# Mutating a nanobody against a wheat NB-ARC domain-containing protein

An exposed β-strand poses a mixed chemical problem: its backbone needs hydrogen-bond partners, while the side chains around it range from oily to charged. The site considered here, on an NB-ARC domain-containing protein from Triticum, sets such a strand among leucines, isoleucines and lysines.

Target sequence: MGLLFVPICNHLSSSLTLLGFSGNQEMERFTKEQEDALHLLVYLQKLKFIDFSKLQSFPAGLQKLTNLKELSVYSCPVVRSLPEDGLPKSLQELNVKYCGNSELKQQCEGLVGIIPNIRL

Starting nanobody: QVQLQESGGGLVQPGGSLRLSCAASGFTSSSPVMGWFRQAPGKEREFVAASSSYEGSINYADSVKGRFTISTDNAKNTVYLQMNSLNSGDTAVYYCAADNAAFGDASFPELYDYWGQGTQVTVSS

Numbering runs sequentially along each chain, without an antibody scheme. Initially, the binder's CDR3 loop pairs with the backbone of target Gly20 and Ser22, and binder Asp113 forms salt bridges with target Lys46 and Lys48. All structures and outcomes here are computed predictions, and none comes from an experiment.

Each round mutates the template, meaning the best design so far. Mutated residues belong to the binder, and the partners they contact belong to the target.

## Round 1: Y54S + A102G

Tyr54 in CDR2 rests on Ile8, and Ala102 grazes Gly20. If tested, this pair should come out far behind the template. No reliable pose emerges, perhaps because a helix contact is lost while glycine loosens the loop.

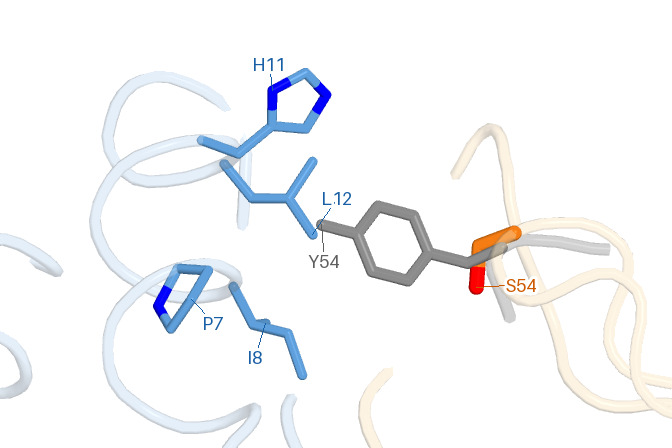
Y54S overlaid on the template's pose, with the old side chain gray, the new one orange, and target Pro7, Ile8, His11 and Leu12 blue. Each close-up shows one of several predicted models, with close polar atoms joined by dashes; only those that persist from model to model count as bonds in the text.

## Round 2: D99W + F103M

Asp99 lightly touches Lys48, while Phe103 lies against Ile8, Leu19 and Phe21 and pairs with the Gly20 and Ser22 backbone. The prediction is sharply reduced binding. The complex cannot be modelled confidently; flexible methionine may be a poor substitute for the ring.

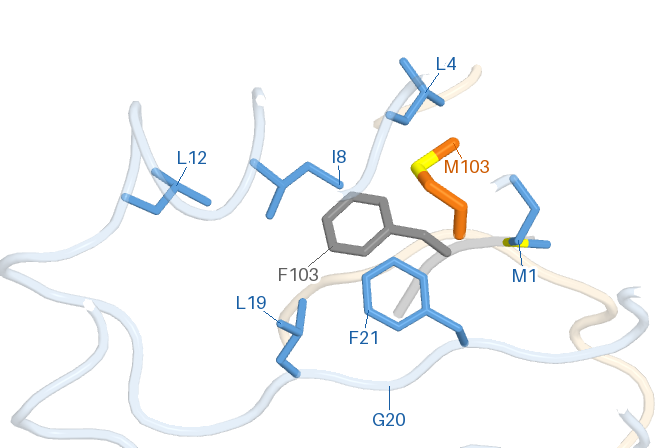
F103M beside target Ile8, Leu19 and Phe21.

## Round 3: F108I

Phe108 covers Ile50 and Asp51. If the binder takes on isoleucine here, its engagement is predicted to be impaired. The pose is uncertain, but this lone mutation suggests that a flat ring suits the patch better than a branched chain.

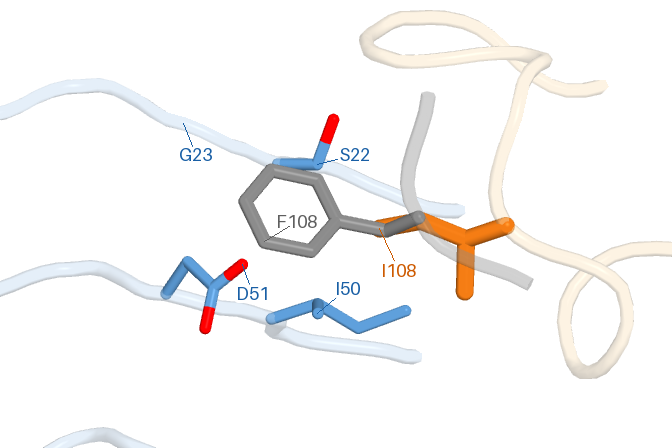
F108I beside target Ile50 and Asp51.

## Round 4: G104S + L111K

Gly104 skims Met1 and Ser22. Leu111 contacts Gly20 and Ile50, and its backbone hydrogen-bonds to Lys48. This variant is expected to fall far behind the template. It has no dependable pose, though placing lysine on a nonpolar patch near target Lys48 is plausibly costly.

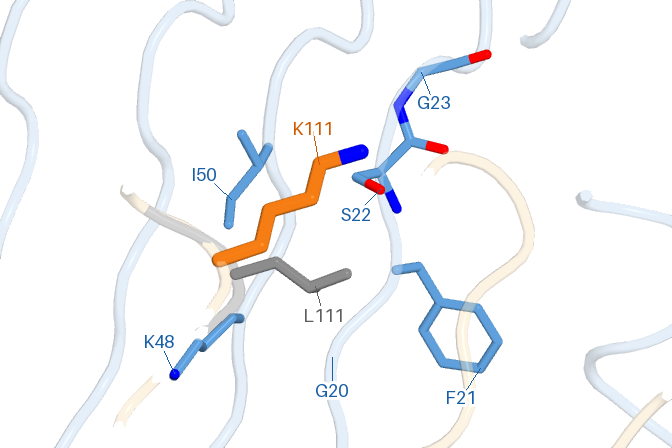
L111K overlaid on the template's pose, near target Gly20, Lys48 and Ile50.

## Round 5: D105G + E110W

Asp105 hydrogen-bonds to Ser22 through its backbone, and Glu110 both touches and hydrogen-bonds to Tyr74. The computed verdict is much weaker binding. Without a trustworthy structure, added flexibility and tryptophan's bulk both remain possible causes.

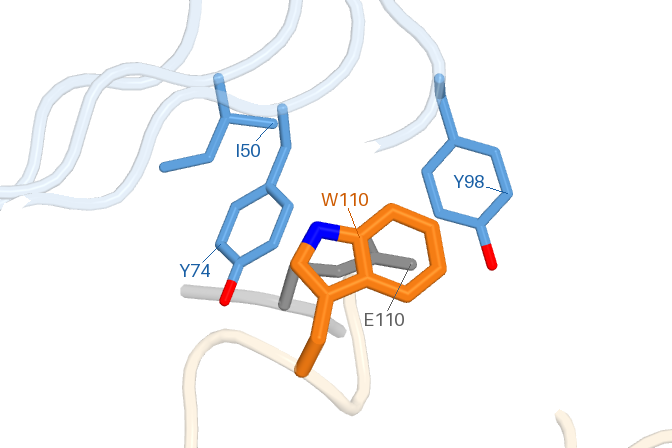
E110W beside target Ile50, Tyr74 and Tyr98.

## Round 6: E110D + L111S

Both mutations shorten side chains: Glu110 against Tyr74, and Leu111 over Gly20 and Ile50. With them, modelled engagement is severely impaired. No clear pose results; aspartate may fall short of the tyrosine, and serine probably covers little nonpolar surface.

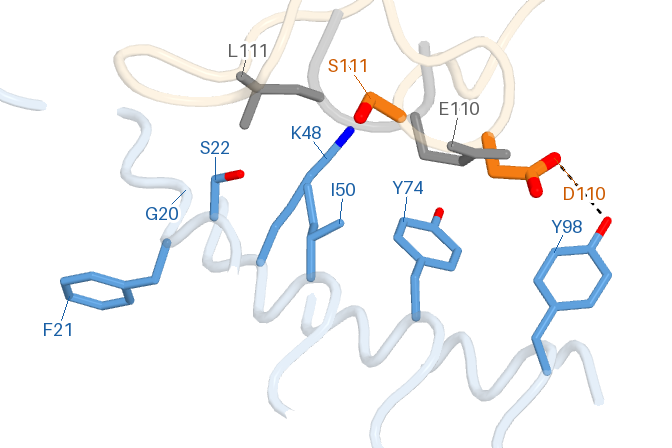
E110D + L111S near target Gly20, Ile50 and Tyr74.

## Round 7: D99W + F108Y

Asp99 only brushes Lys48, and Phe108 sits on Ile50 and Asp51. If tested, this pair should come out ahead, and it becomes the template.

Trp99 spreads across Leu18, Leu19, Lys46 and Lys48. Tyr108 keeps the ring contacts, adds Ser22 and Gly23, and hydrogen-bonds to Asp51. Either gain could outweigh a new, repulsive approach of binder Asp113 to target Glu70. Since Trp99 is tolerated here, F103M becomes the likelier liability in round 2.

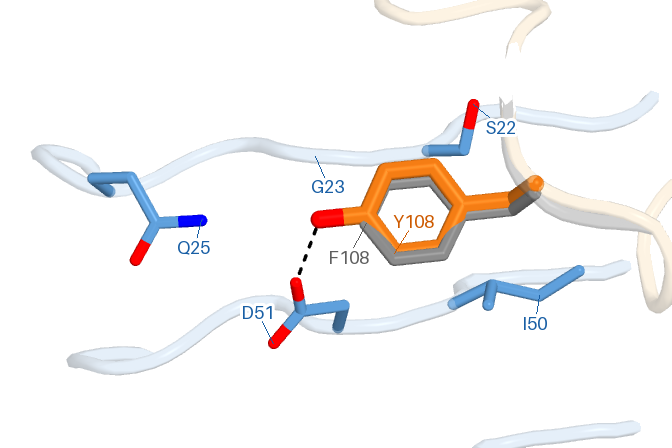
F108Y among target Ser22, Gly23, Ile50 and Asp51.

## Round 8: W99T + A101Y

Trp99 spans Leu18, Leu19 and both lysines, while Ala101 pairs with the Gly20 backbone. Predicted binding is about unchanged, so the template stays. Thr99 scarcely reaches Leu18, but Tyr101 keeps the backbone bond and gains Leu12 and Leu16. New packing may offset what is lost, as may the separation of binder Asp113 from target Glu70.

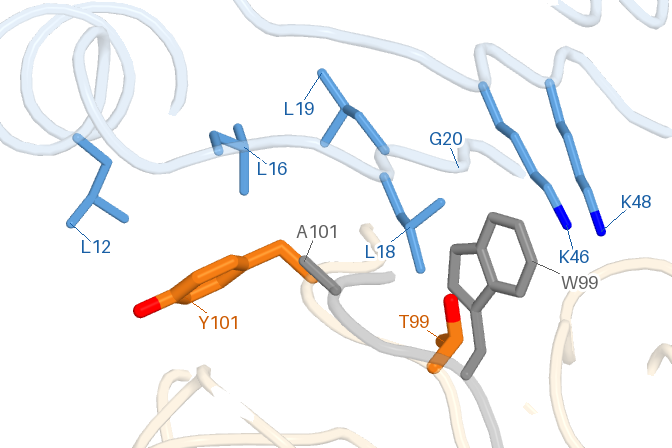
W99T + A101Y near target Leu12, Leu16, Leu18 and Lys48.

## Round 9: W99H + F103W

Trp99 lies over its leucines and lysines, and Phe103 against Ile8, Leu19 and Phe21. If the binder exchanges both rings, its engagement is expected to suffer greatly. His99 makes no lasting contact, and Trp103 retains only the Gly20 backbone bond. The larger indole may fit poorly where phenylalanine sat.

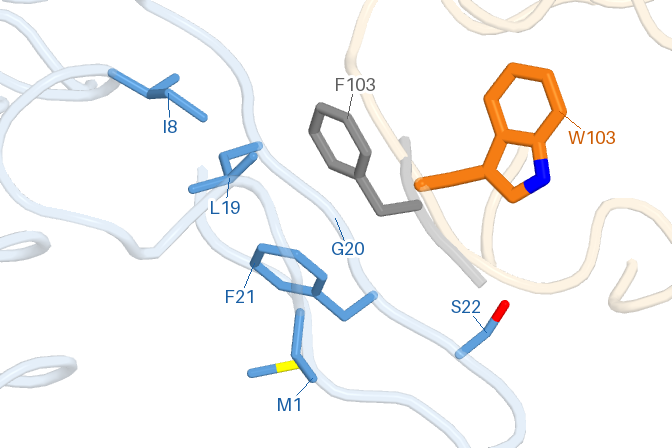
F103W beside target Ile8, Leu19, Gly20 and Phe21.

## Round 10: F103M + E110Q

Phe103 occupies the same nonpolar patch, and Glu110 now leans on Ile50 and Tyr74. In a test, this variant should trail the template by far. Its pose is unresolved. Methionine again accompanies a large loss, although removing the glutamate's charge may contribute.

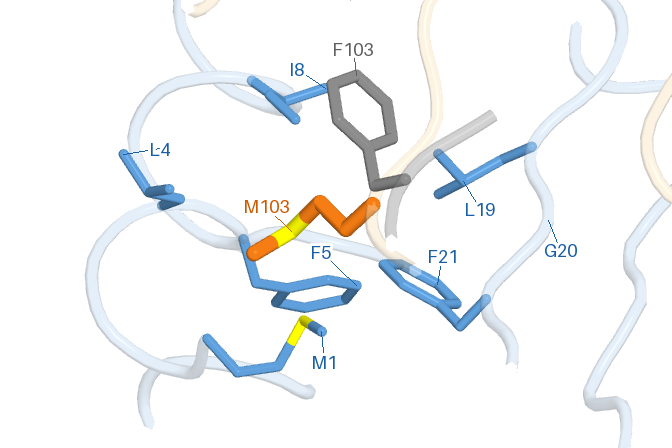
F103M among target Leu4, Phe5, Ile8 and Phe21.

## Round 11: D105A + Y108F

Asp105 pairs with Ser22, and Tyr108 hydrogen-bonds to Asp51. The prediction is greatly reduced binding. No convincing complex forms. Losing the hydroxyl is one plausible cause, but aspartate could also help shape the loop.

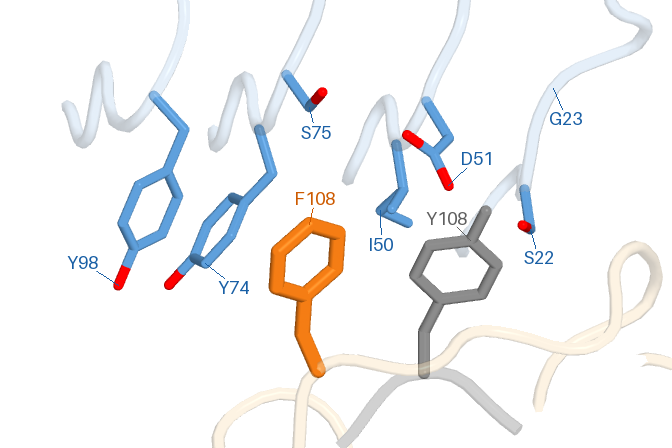
Y108F near target Ser22, Ile50, Asp51 and Tyr74.

## Round 12: A101V

Ala101 holds Gly20 through its backbone alone. If the binder takes on valine, its engagement is predicted to be greatly enhanced, and the mutation joins the template.

Val101 nestles against Leu16 and Leu19 and adds a backbone hydrogen bond with Leu18. β-branched residues favor extended conformations, so valine probably lengthens the strand pairing while burying nonpolar surface. Here the gain belongs to a single mutation.

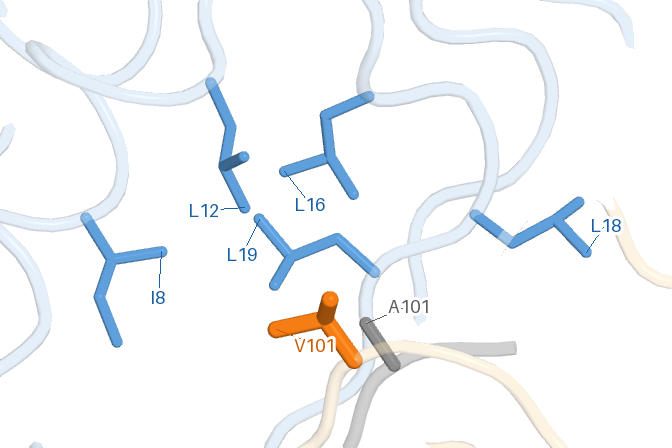
A101V beside target Leu16, Leu18 and Leu19.

## Round 13: N100M + F103E

Asn100 touches Leu18, and Phe103 now contacts Leu4, Phe5, Ile8, Leu19 and Phe21. If tested, the pair should finish ahead of the template, and both are carried forward.

Met100 reaches Leu16 as well as Leu18. Glu103 preserves the strand pairing, lies against Met1, Leu3 and Phe21, and hydrogen-bonds to the backbone of Met1, Gly2 and Leu3. A carboxylate plausibly suits the NH groups at this amino terminus, though neither mutation is isolated.

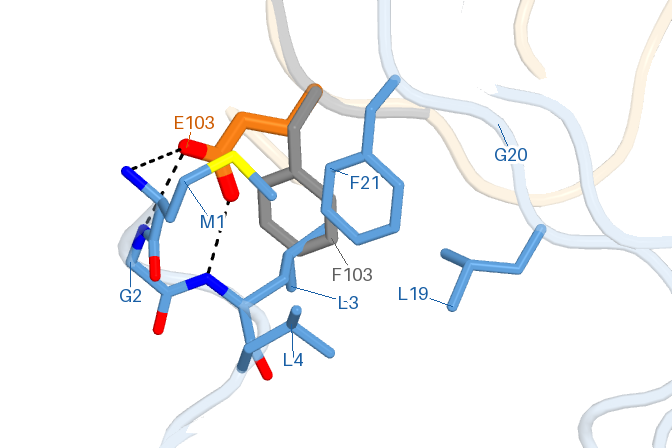
F103E beside target Met1, Gly2, Leu3 and Phe21.

## Round 14: Y108F + Y114G

Tyr108 hydrogen-bonds to Asp51, and Tyr114 rests on Leu18. Computed binding drops steeply. No pose is secure, so the lost hydroxyl cannot be distinguished from the lost ring as the cause.

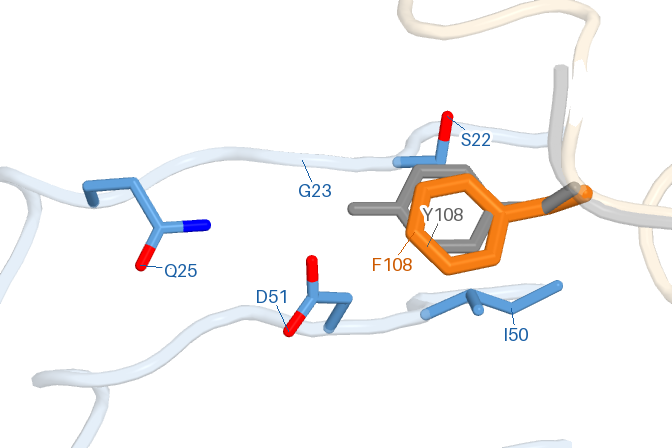
Y108F near target Gly23, Ile50 and Asp51.

## Round 15: W99D + E103F

Two starting residues return, replacing Trp99 on the leucines and lysines and Glu103 at the target's amino terminus. With both reversions, engagement is expected to be badly impaired. Phe103 regains Ile8 and Leu19, but Asp99 hardly meets Leu18 and Gly20. Binder Val101 also loses its bond to Leu18, suggesting that the extended pairing depends on its neighbors.

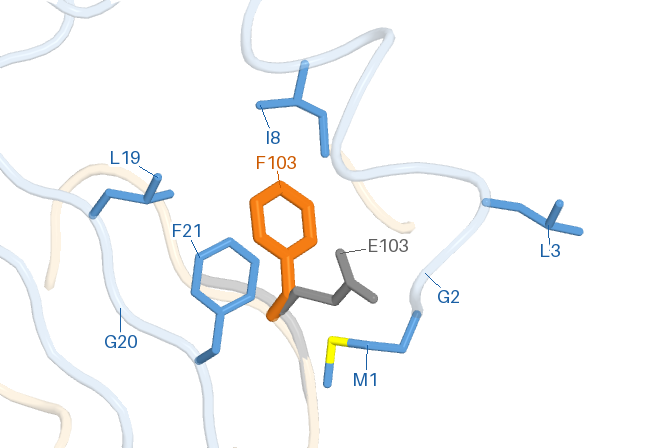
E103F among target Met1, Ile8, Leu19 and Phe21.

## Round 16: W99I + E103S

Trp99 covers Leu18, Leu19 and the lysines, while Glu103 bonds to the target's first three residues. This variant should land far behind the template if tested. Ile99 merely grazes Leu19 and Gly20. Ser103 keeps Leu3, Phe21 and its strand pairing but seems too short for the terminal hydrogen bonds. Binder Val101 again loses its Leu18 bond.

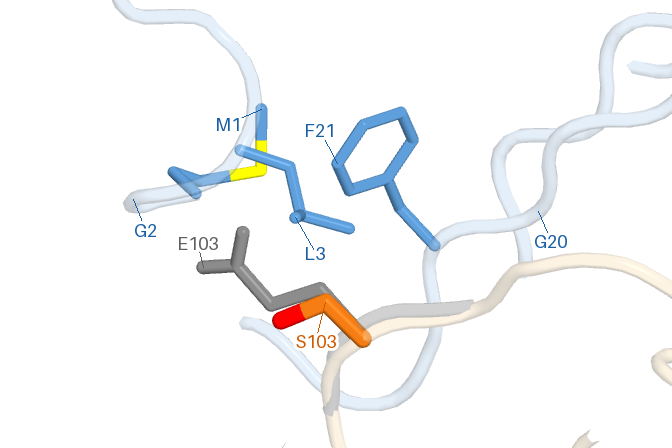
E103S beside target Met1, Gly2, Leu3 and Phe21.

## Round 17: S31R + S52N

Neither Ser31 in CDR1 nor Ser52 in CDR2 touches the target consistently. The prediction is enhanced binding, and both mutations enter the template. Arg31 and Asn52 make no stable contact either, and binder Glu103 stops packing against Leu3, so the contacts do not explain the gain.

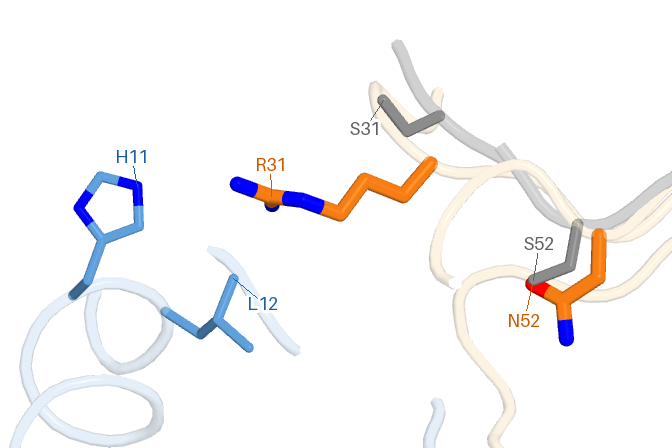
S31R + S52N shown with target His11 and Leu12.

## Round 18: M100D

Met100 lies along Leu16, Thr17 and Leu18. If the binder takes on aspartate, its predicted engagement is roughly preserved, and the template keeps methionine. Asp100 touches only Leu18, and binder Val101 loses its bond to that residue, suggesting that these lost contacts are dispensable here.

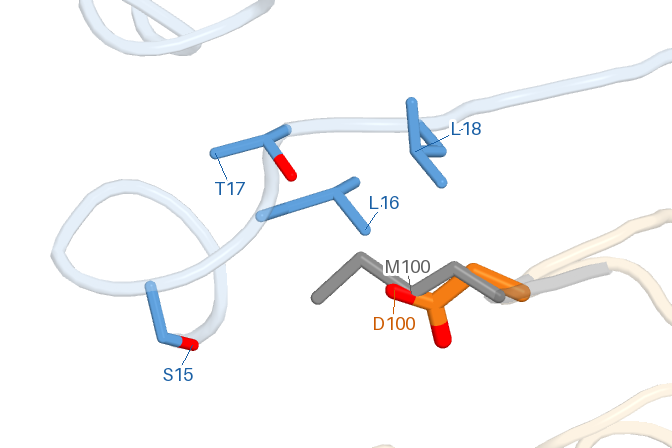
M100D beside target Leu16, Thr17 and Leu18.

## The design carrying S31R + S52N + D99W + N100M + A101V + F103E + F108Y

The best design is the template from round 17. It has a confidently modelled interface and is predicted to bind far better than the starting nanobody.

Final sequence: QVQLQESGGGLVQPGGSLRLSCAASGFTSSRPVMGWFRQAPGKEREFVAASNSYEGSINYADSVKGRFTISTDNAKNTVYLQMNSLNSGDTAVYYCAAWMVAEGDASYPELYDYWGQGTQVTVSS

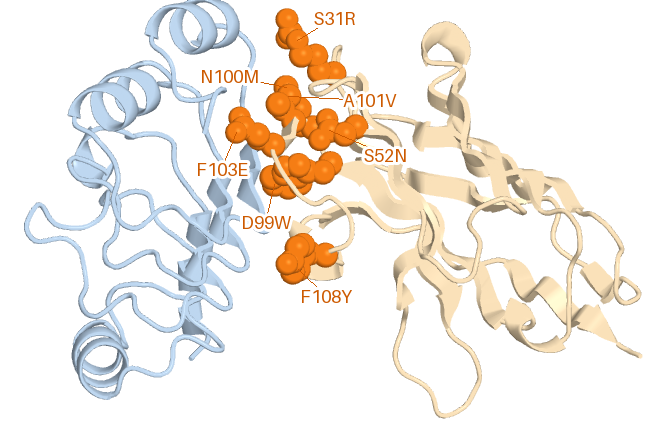
The whole final complex, with the target pale blue, the binder pale orange and the mutated side chains as orange spheres.

The predictions favor a CDR3 that pairs with the target strand through binder positions 101, 103 and 105. The clearest preference is for valine at 101, against target Leu16 and Leu19. Position 108 favors an aromatic ring over target Ile50, probably best as a tyrosine bonded to Asp51.

Paired mutations give less direct support for tryptophan at 99, whose loss is tolerated only alongside binder Tyr101. Position 103 accepts either phenylalanine on the nonpolar patch or glutamate at the amino terminus, while position 100 tolerates both methionine and aspartate.

The predictions also favor keeping binder Asp105, Glu110, Leu111 and Tyr114; Asp113, which bridges the target's lysines, is never varied. They argue against isoleucine at 108 and, with the caution due to paired mutations, against methionine, tryptophan or serine at 103, polar residues at 111, and new glycines in CDR3.